Interviewer: The target is an HPt domain-containing protein from Bacteroidota: MSLIENTDLFIFDKRLDSKHLYSLYGNDYIWIQEIFRIAHENFAADLSAVREAWNKQDMDGLKRSVHKIKPTFGFIGLPDLQQTCKDLEMAIAAEAPLSAVHNQLQVLLTQCDECAEILEGELSRLIAYNKSAT

The starting design is an 85-residue minibinder: SLARAAIKLFFRKFDKFFPGDPEFDKVTEENIKELEKDDDGDFSPAFRSFVEPTAKIFKDHHDDDDNDELSILFDRSARILYLFD

Where do they meet?

Designer: All structures and binding outcomes here are predictions from computer models, not measurements. The binder's first and fourth helices cover a largely helical, hydrophobic patch that includes the target's Leu24, Trp31, Ile38, Pro71 and Phe75. The binder's Leu2, Ala6, Ile80, Leu83 and Phe84 gather around that Phe75, while its Lys13 pairs with the target's Asp28.

Interviewer: Is swapping the binder's Phe47 for leucine, Phe47Leu, likely to strengthen binding?

Designer: Yes, likely, and this variant becomes the working design. Position 47 is in the third helix, where neither side chain keeps a steady hold on the target, so the contacts don't explain the gain.

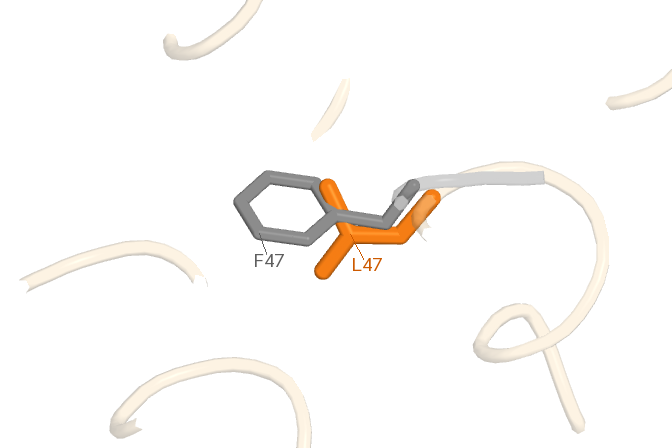
Phe47Leu, with the old side chain gray and the new one orange; target residues, blue in close-ups, are too distant to appear here. Throughout, dashed lines are the polar contacts of just the one model drawn; the text goes by what most predictions agree on, which may be fewer bonds.

Interviewer: How does Leu2Val stack up against the working design?

Designer: Roughly level in predicted binding, so leucine stays. At the start of the first helix, the shorter valine loses the target's Ile35 but still meets its Ile38, Ala39 and Thr72, which appears to be enough.

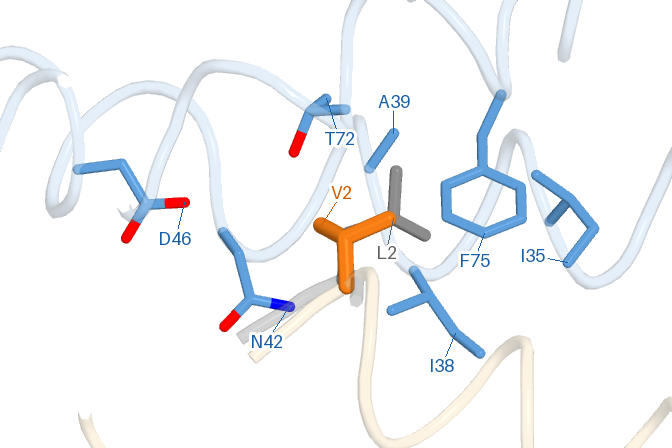
Leu2Val, with target residues including Ile35, Ile38, Ala39 and Thr72.

Interviewer: Does Arg76His hurt or help binding?

Designer: It hurts, in the prediction. Arginine, on the fourth helix, lies against the target's Leu24 and Tyr25. Histidine keeps those contacts and adds hydrogen bonds to the target's backbone at Ser23 and Leu24. Those bonds may not make up for losing arginine's reach or positive charge.

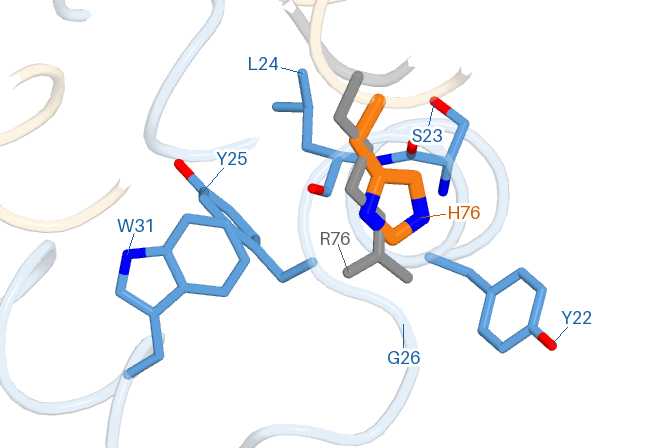
Arg76His, with target residues including Ser23, Leu24 and Tyr25.

Interviewer: Is Lys13Gly likely to strengthen binding?

Designer: No, it probably weakens it greatly. Lysine, on the first helix, forms a salt bridge with the target's Asp28 and rests against its Trp31. With glycine, the binder can't be placed reliably on the target. Glycine has no side chain for either job and may also loosen the helix.

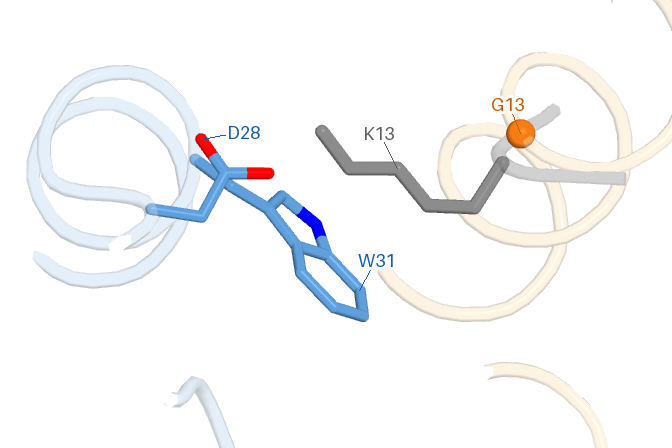
Lys13Gly beside the target's Asp28 and Trp31.

Interviewer: How does Ala5Glu compare with the working design?

Designer: Ahead of it in predicted binding, so the swap is carried forward. Both residues touch the target's Ile38 from the first helix, and no new partner explains the gain. Perhaps glutamate's carbon stem suits the isoleucine while its charged tip stays in water.

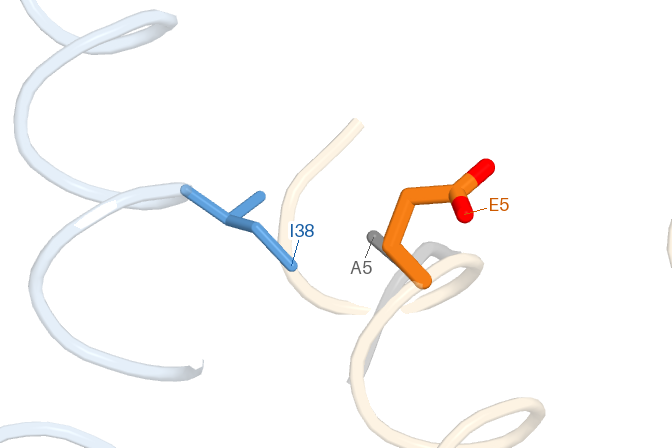
Ala5Glu beside the target's Ile38.

Interviewer: Does Ala6Gln hurt or help?

Designer: It is predicted to hurt badly. Alanine, on the first helix, sits against the target's Phe75. Glutamine keeps that contact, touches the target's Ile35 and hydrogen-bonds to its backbone. Meanwhile the binder's Leu83 trades the target's Leu24 for Pro71, suggesting that the extra bulk shifts the fit.

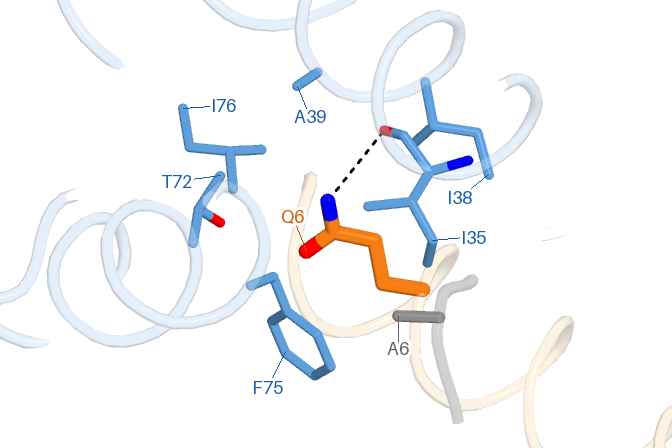
Ala6Gln, with target residues including Ile35 and Phe75.

Interviewer: Are Asp40Val and Leu83Ala together likely to strengthen binding?

Designer: No, they probably weaken it greatly. In a binder loop, Asp40 only grazes the target's His67 and Lys68, whereas valine makes a backbone hydrogen bond to that histidine. On the fourth helix, Ala83 keeps the backbone bond to the target's Gln82 but loses leucine's packing against Leu24, Gly74 and Phe75. That loss is a plausible cause, though neither swap is seen alone.

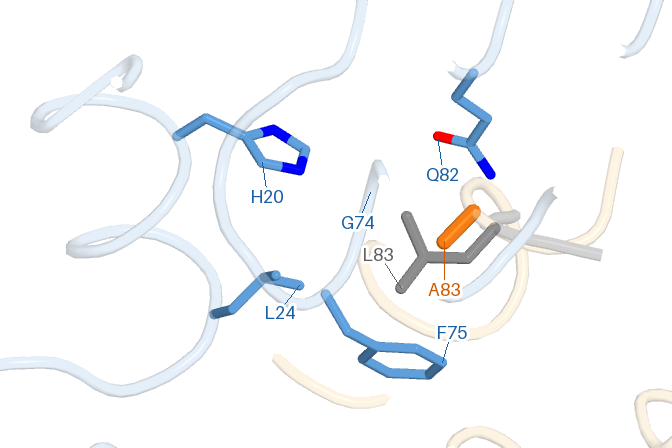
Leu83Ala, with the target's His20, Leu24, Gly74, Phe75 and Gln82.

Interviewer: How does Phe17Tyr stack up?

Designer: Roughly level in modelled binding, so it isn't kept. Neither ring has a lasting target contact from this first-helix position, so the added hydroxyl seems to have little to offer.

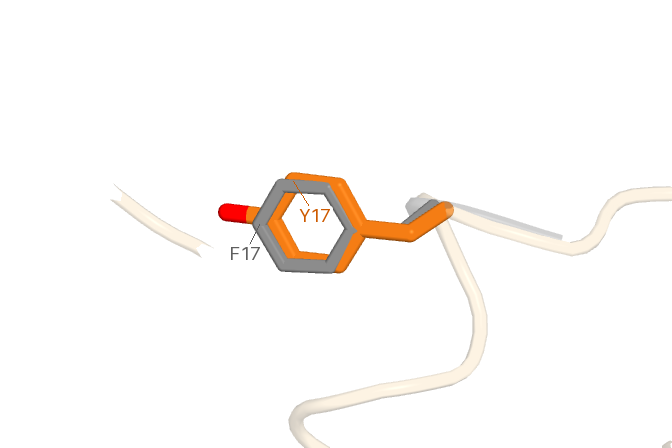
Phe17Tyr, with no target residue near enough to draw.

Interviewer: Does Ala6Val hurt or help?

Designer: It hurts predicted binding severely. Valine keeps alanine's contact with the target's Phe75 and adds Ile35. Since both a hydrophobic and a polar replacement do poorly, size looks like the shared problem. Valine's branched shape also suits helices less well.

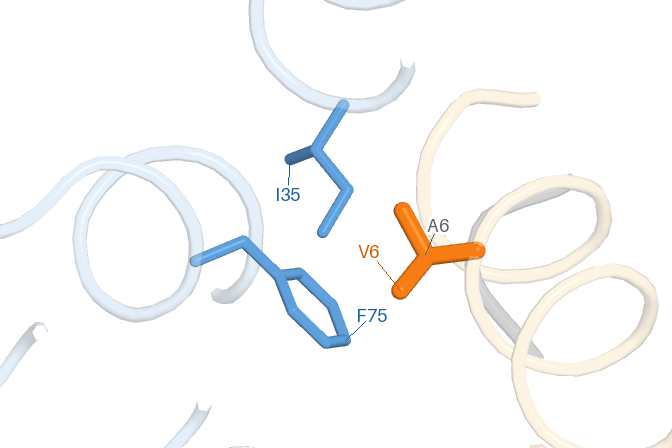
Ala6Val beside the target's Ile35 and Phe75.

Interviewer: Is Ala6Gln combined with Phe10Ile likely to strengthen binding?

Designer: No, it probably weakens it. Beyond alanine's contact with the target's Phe75, glutamine reaches Ile35 and hydrogen-bonds to Tyr25 and Trp31. A helical turn along, the binder's Ile10 meets the target's Trp31 as phenylalanine does. The setback is smaller than with Ala6Gln alone, perhaps because isoleucine leaves glutamine more room.

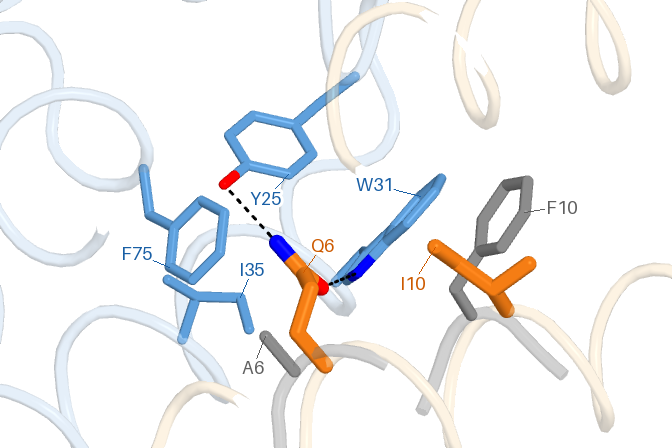
Ala6Gln and Phe10Ile, with the target's Tyr25, Trp31, Ile35 and Phe75.

Interviewer: Where does Ala6Ser stand against the working design?

Designer: Behind it in predicted binding, though by less than valine. Serine touches the target's Phe75 as alanine does, and the binder's Leu9 picks up the target's Trp31. Serine is nearly as small as alanine, but burying a hydroxyl in hydrophobic surroundings probably carries a cost.

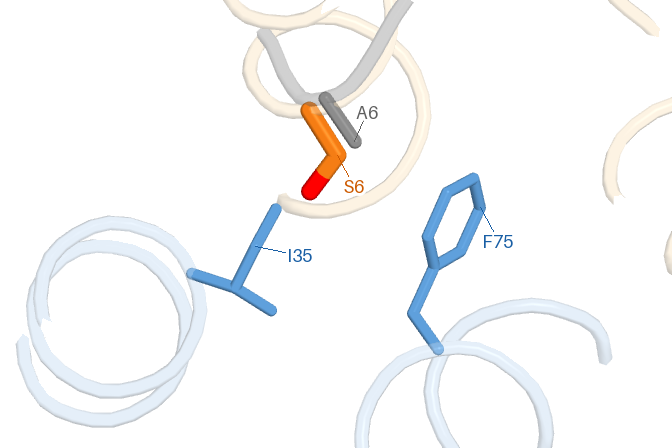
Ala6Ser beside the target's Ile35 and Phe75.

Interviewer: Does the pair Leu9Ile and Leu83Val hurt or help?

Designer: It helps, by the prediction, and both swaps join the working design. On the first helix, Ile9 retains leucine's contact with the target's Glu34. Val83 keeps the target's Leu24, Gly74 and Phe75 and the backbone bond to Gln82, and adds Pro71. The binder's Arg76 also reaches the target's Trp31. Valine may fit this hydrophobic surface more snugly, but the credit belongs to the pair.

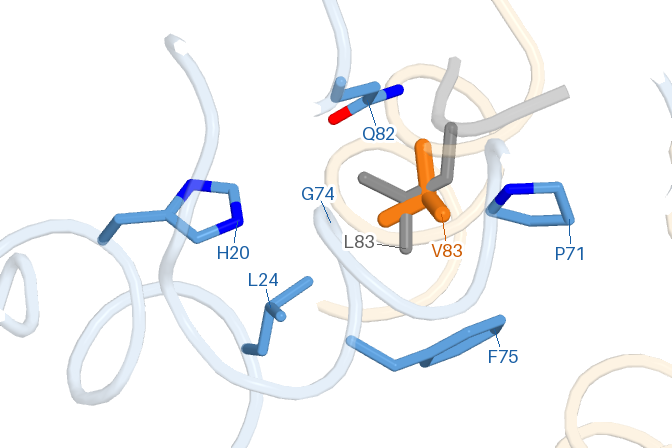
Leu83Val, with target residues including Leu24, Pro71, Gly74, Phe75 and Gln82.

Interviewer: Is Ala6Gln with Leu35Ala likely to strengthen binding?

Designer: No, it probably weakens it greatly. Where alanine meets just the target's Phe75, glutamine also presses on Trp31 and Ile35 and hydrogen-bonds to Tyr25 and Trp31. The binder's Ala3 and Arg76 lose the target's Pro71 and Trp31, respectively. Binder position 35, in the second helix, has no stable target contact either way. Crowding by glutamine would fit, though Leu35Ala may contribute.

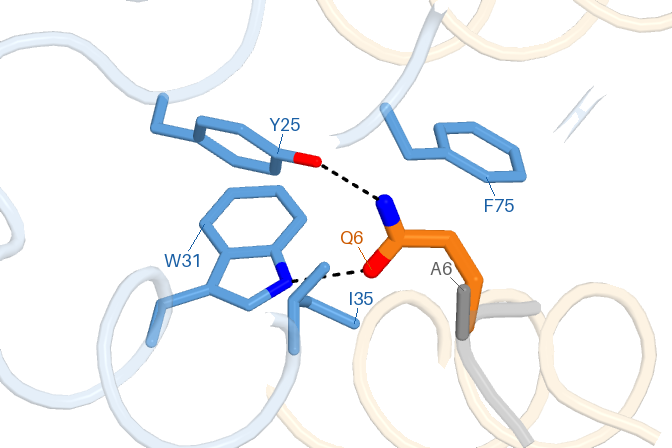
Ala6Gln, with the target's Tyr25, Trp31, Ile35 and Phe75.

Interviewer: How does Glu69Asp compare?

Designer: Roughly level in predicted binding, so glutamate stays. The swap shortens a fourth-helix side chain while keeping its charge, and neither version steadily engages the target.

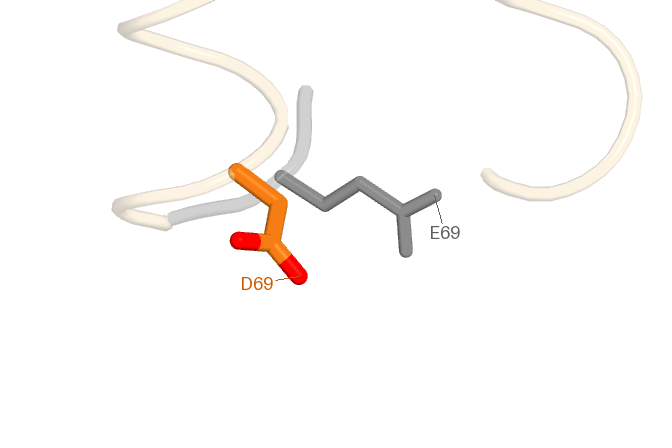
Glu69Asp, with no target residue near enough to draw.

Interviewer: On the current working design, does Phe17Tyr hurt or help?

Designer: Neither, in the prediction. Both rings again lack a consistent partner on the target, and phenylalanine remains.

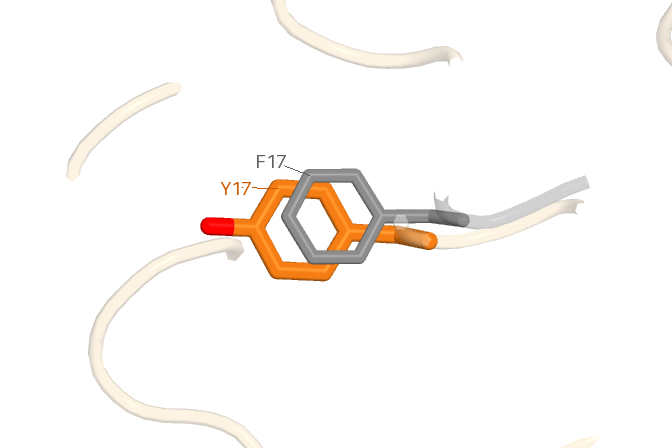
Phe17Tyr, with the target too distant to appear.

Interviewer: Is Ala3Val likely to strengthen binding?

Designer: No, it probably weakens it sharply. Alanine, early in the first helix, rests on the target's Pro71, and valine reaches Phe75 too. However, the binder's Leu2 loses that Phe75, and its Arg76 loses the target's Trp31, which its Ile80 now touches. The added bulk seems to disturb how both helices sit.

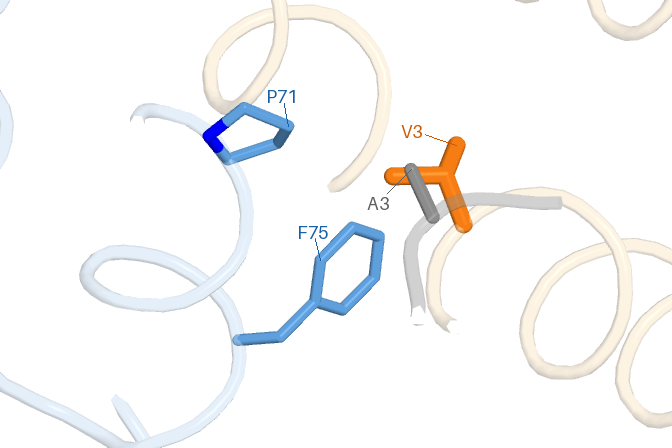
Ala3Val beside the target's Pro71 and Phe75.

Interviewer: How does Asp42Glu stack up?

Designer: Far behind the working design in predicted binding. Aspartate, in a binder loop, just brushes the target's His67, while the longer glutamate hydrogen-bonds to it. That contact doesn't explain so large a drop.

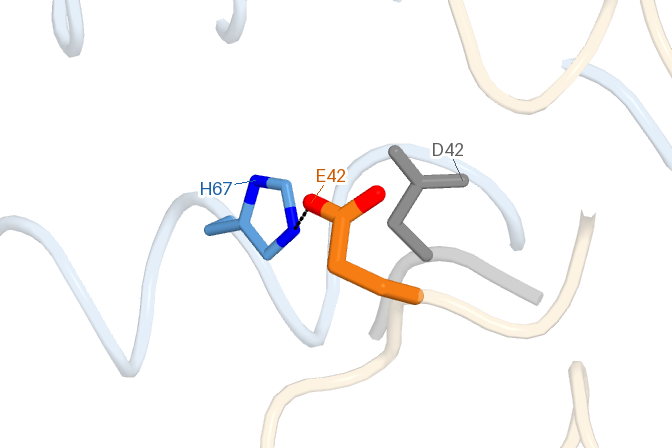
Asp42Glu beside the target's His67.

Interviewer: Does Glu5Leu hurt or help?

Designer: It is expected to hurt badly. Glutamate lies against the target's Ile38, but with leucine no dependable bound arrangement emerges. Since glutamate also beats alanine, this position may favor a polar or charged tip despite its hydrophobic neighbor.

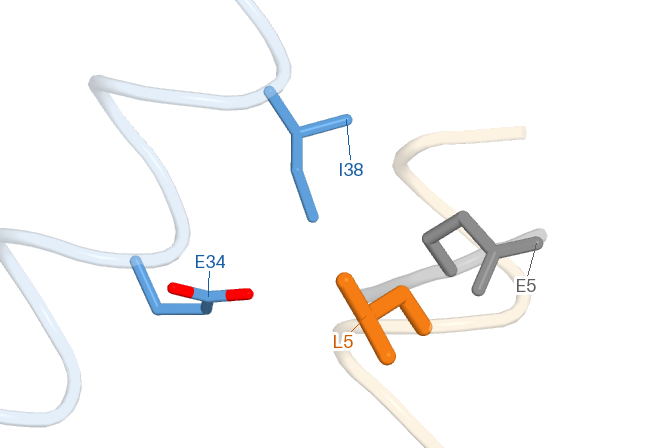
Glu5Leu beside the target's Glu34 and Ile38.

Interviewer: Which design comes out best overall?

Designer: The one carrying Ala5Glu, Leu9Ile, Phe47Leu and Leu83Val: SLAREAIKIFFRKFDKFFPGDPEFDKVTEENIKELEKDDDGDFSPALRSFVEPTAKIFKDHHDDDDNDELSILFDRSARILYVFD

It is predicted to bind far better than the start. Its interface is modelled with confidence and includes a salt bridge from Asp39, in a binder loop, to the target's Lys68.

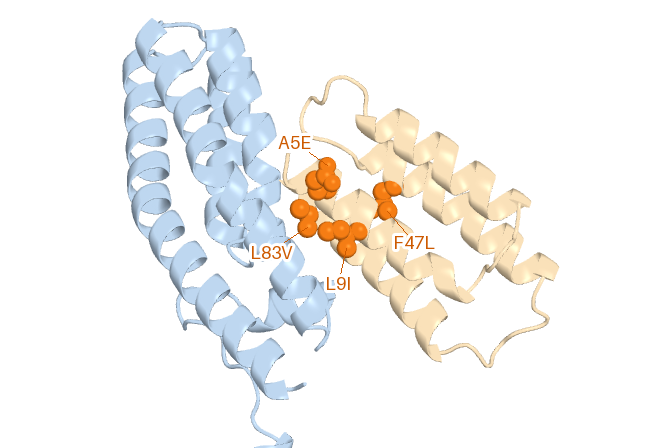
The whole final complex, with the target pale blue, the binder pale orange and side chains that differ from the start as orange spheres.

Interviewer: What does this target want from a binder?

Designer: The predictions favor close hydrophobic packing around the target's Phe75 and Pro71. On the binder, that means alanine at positions 3 and 6, leucine or valine at 2, and a medium hydrophobic side chain at 83, with Val83 alongside Ile9 doing best. The binder's Ile80 and Phe84 complete that patch, and its Phe10 covers the target's Trp31.

Around this core, they favor long, charged binder side chains: Lys13 for the target's Asp28 and Trp31, Arg76 across its Leu24, Tyr25 and Trp31, and Glu5 beside its Ile38. Away from the interface, they prefer leucine to phenylalanine at binder position 47.

They argue against enlarging either alanine, making position 6 polar, putting leucine at 5, lengthening Asp42, or stripping the side chain from 13 and possibly 83. An extra hydrogen bond is not reason enough for a swap, since His76, Gln6 and Glu42 in the binder all add hydrogen bonding and still weaken predicted binding.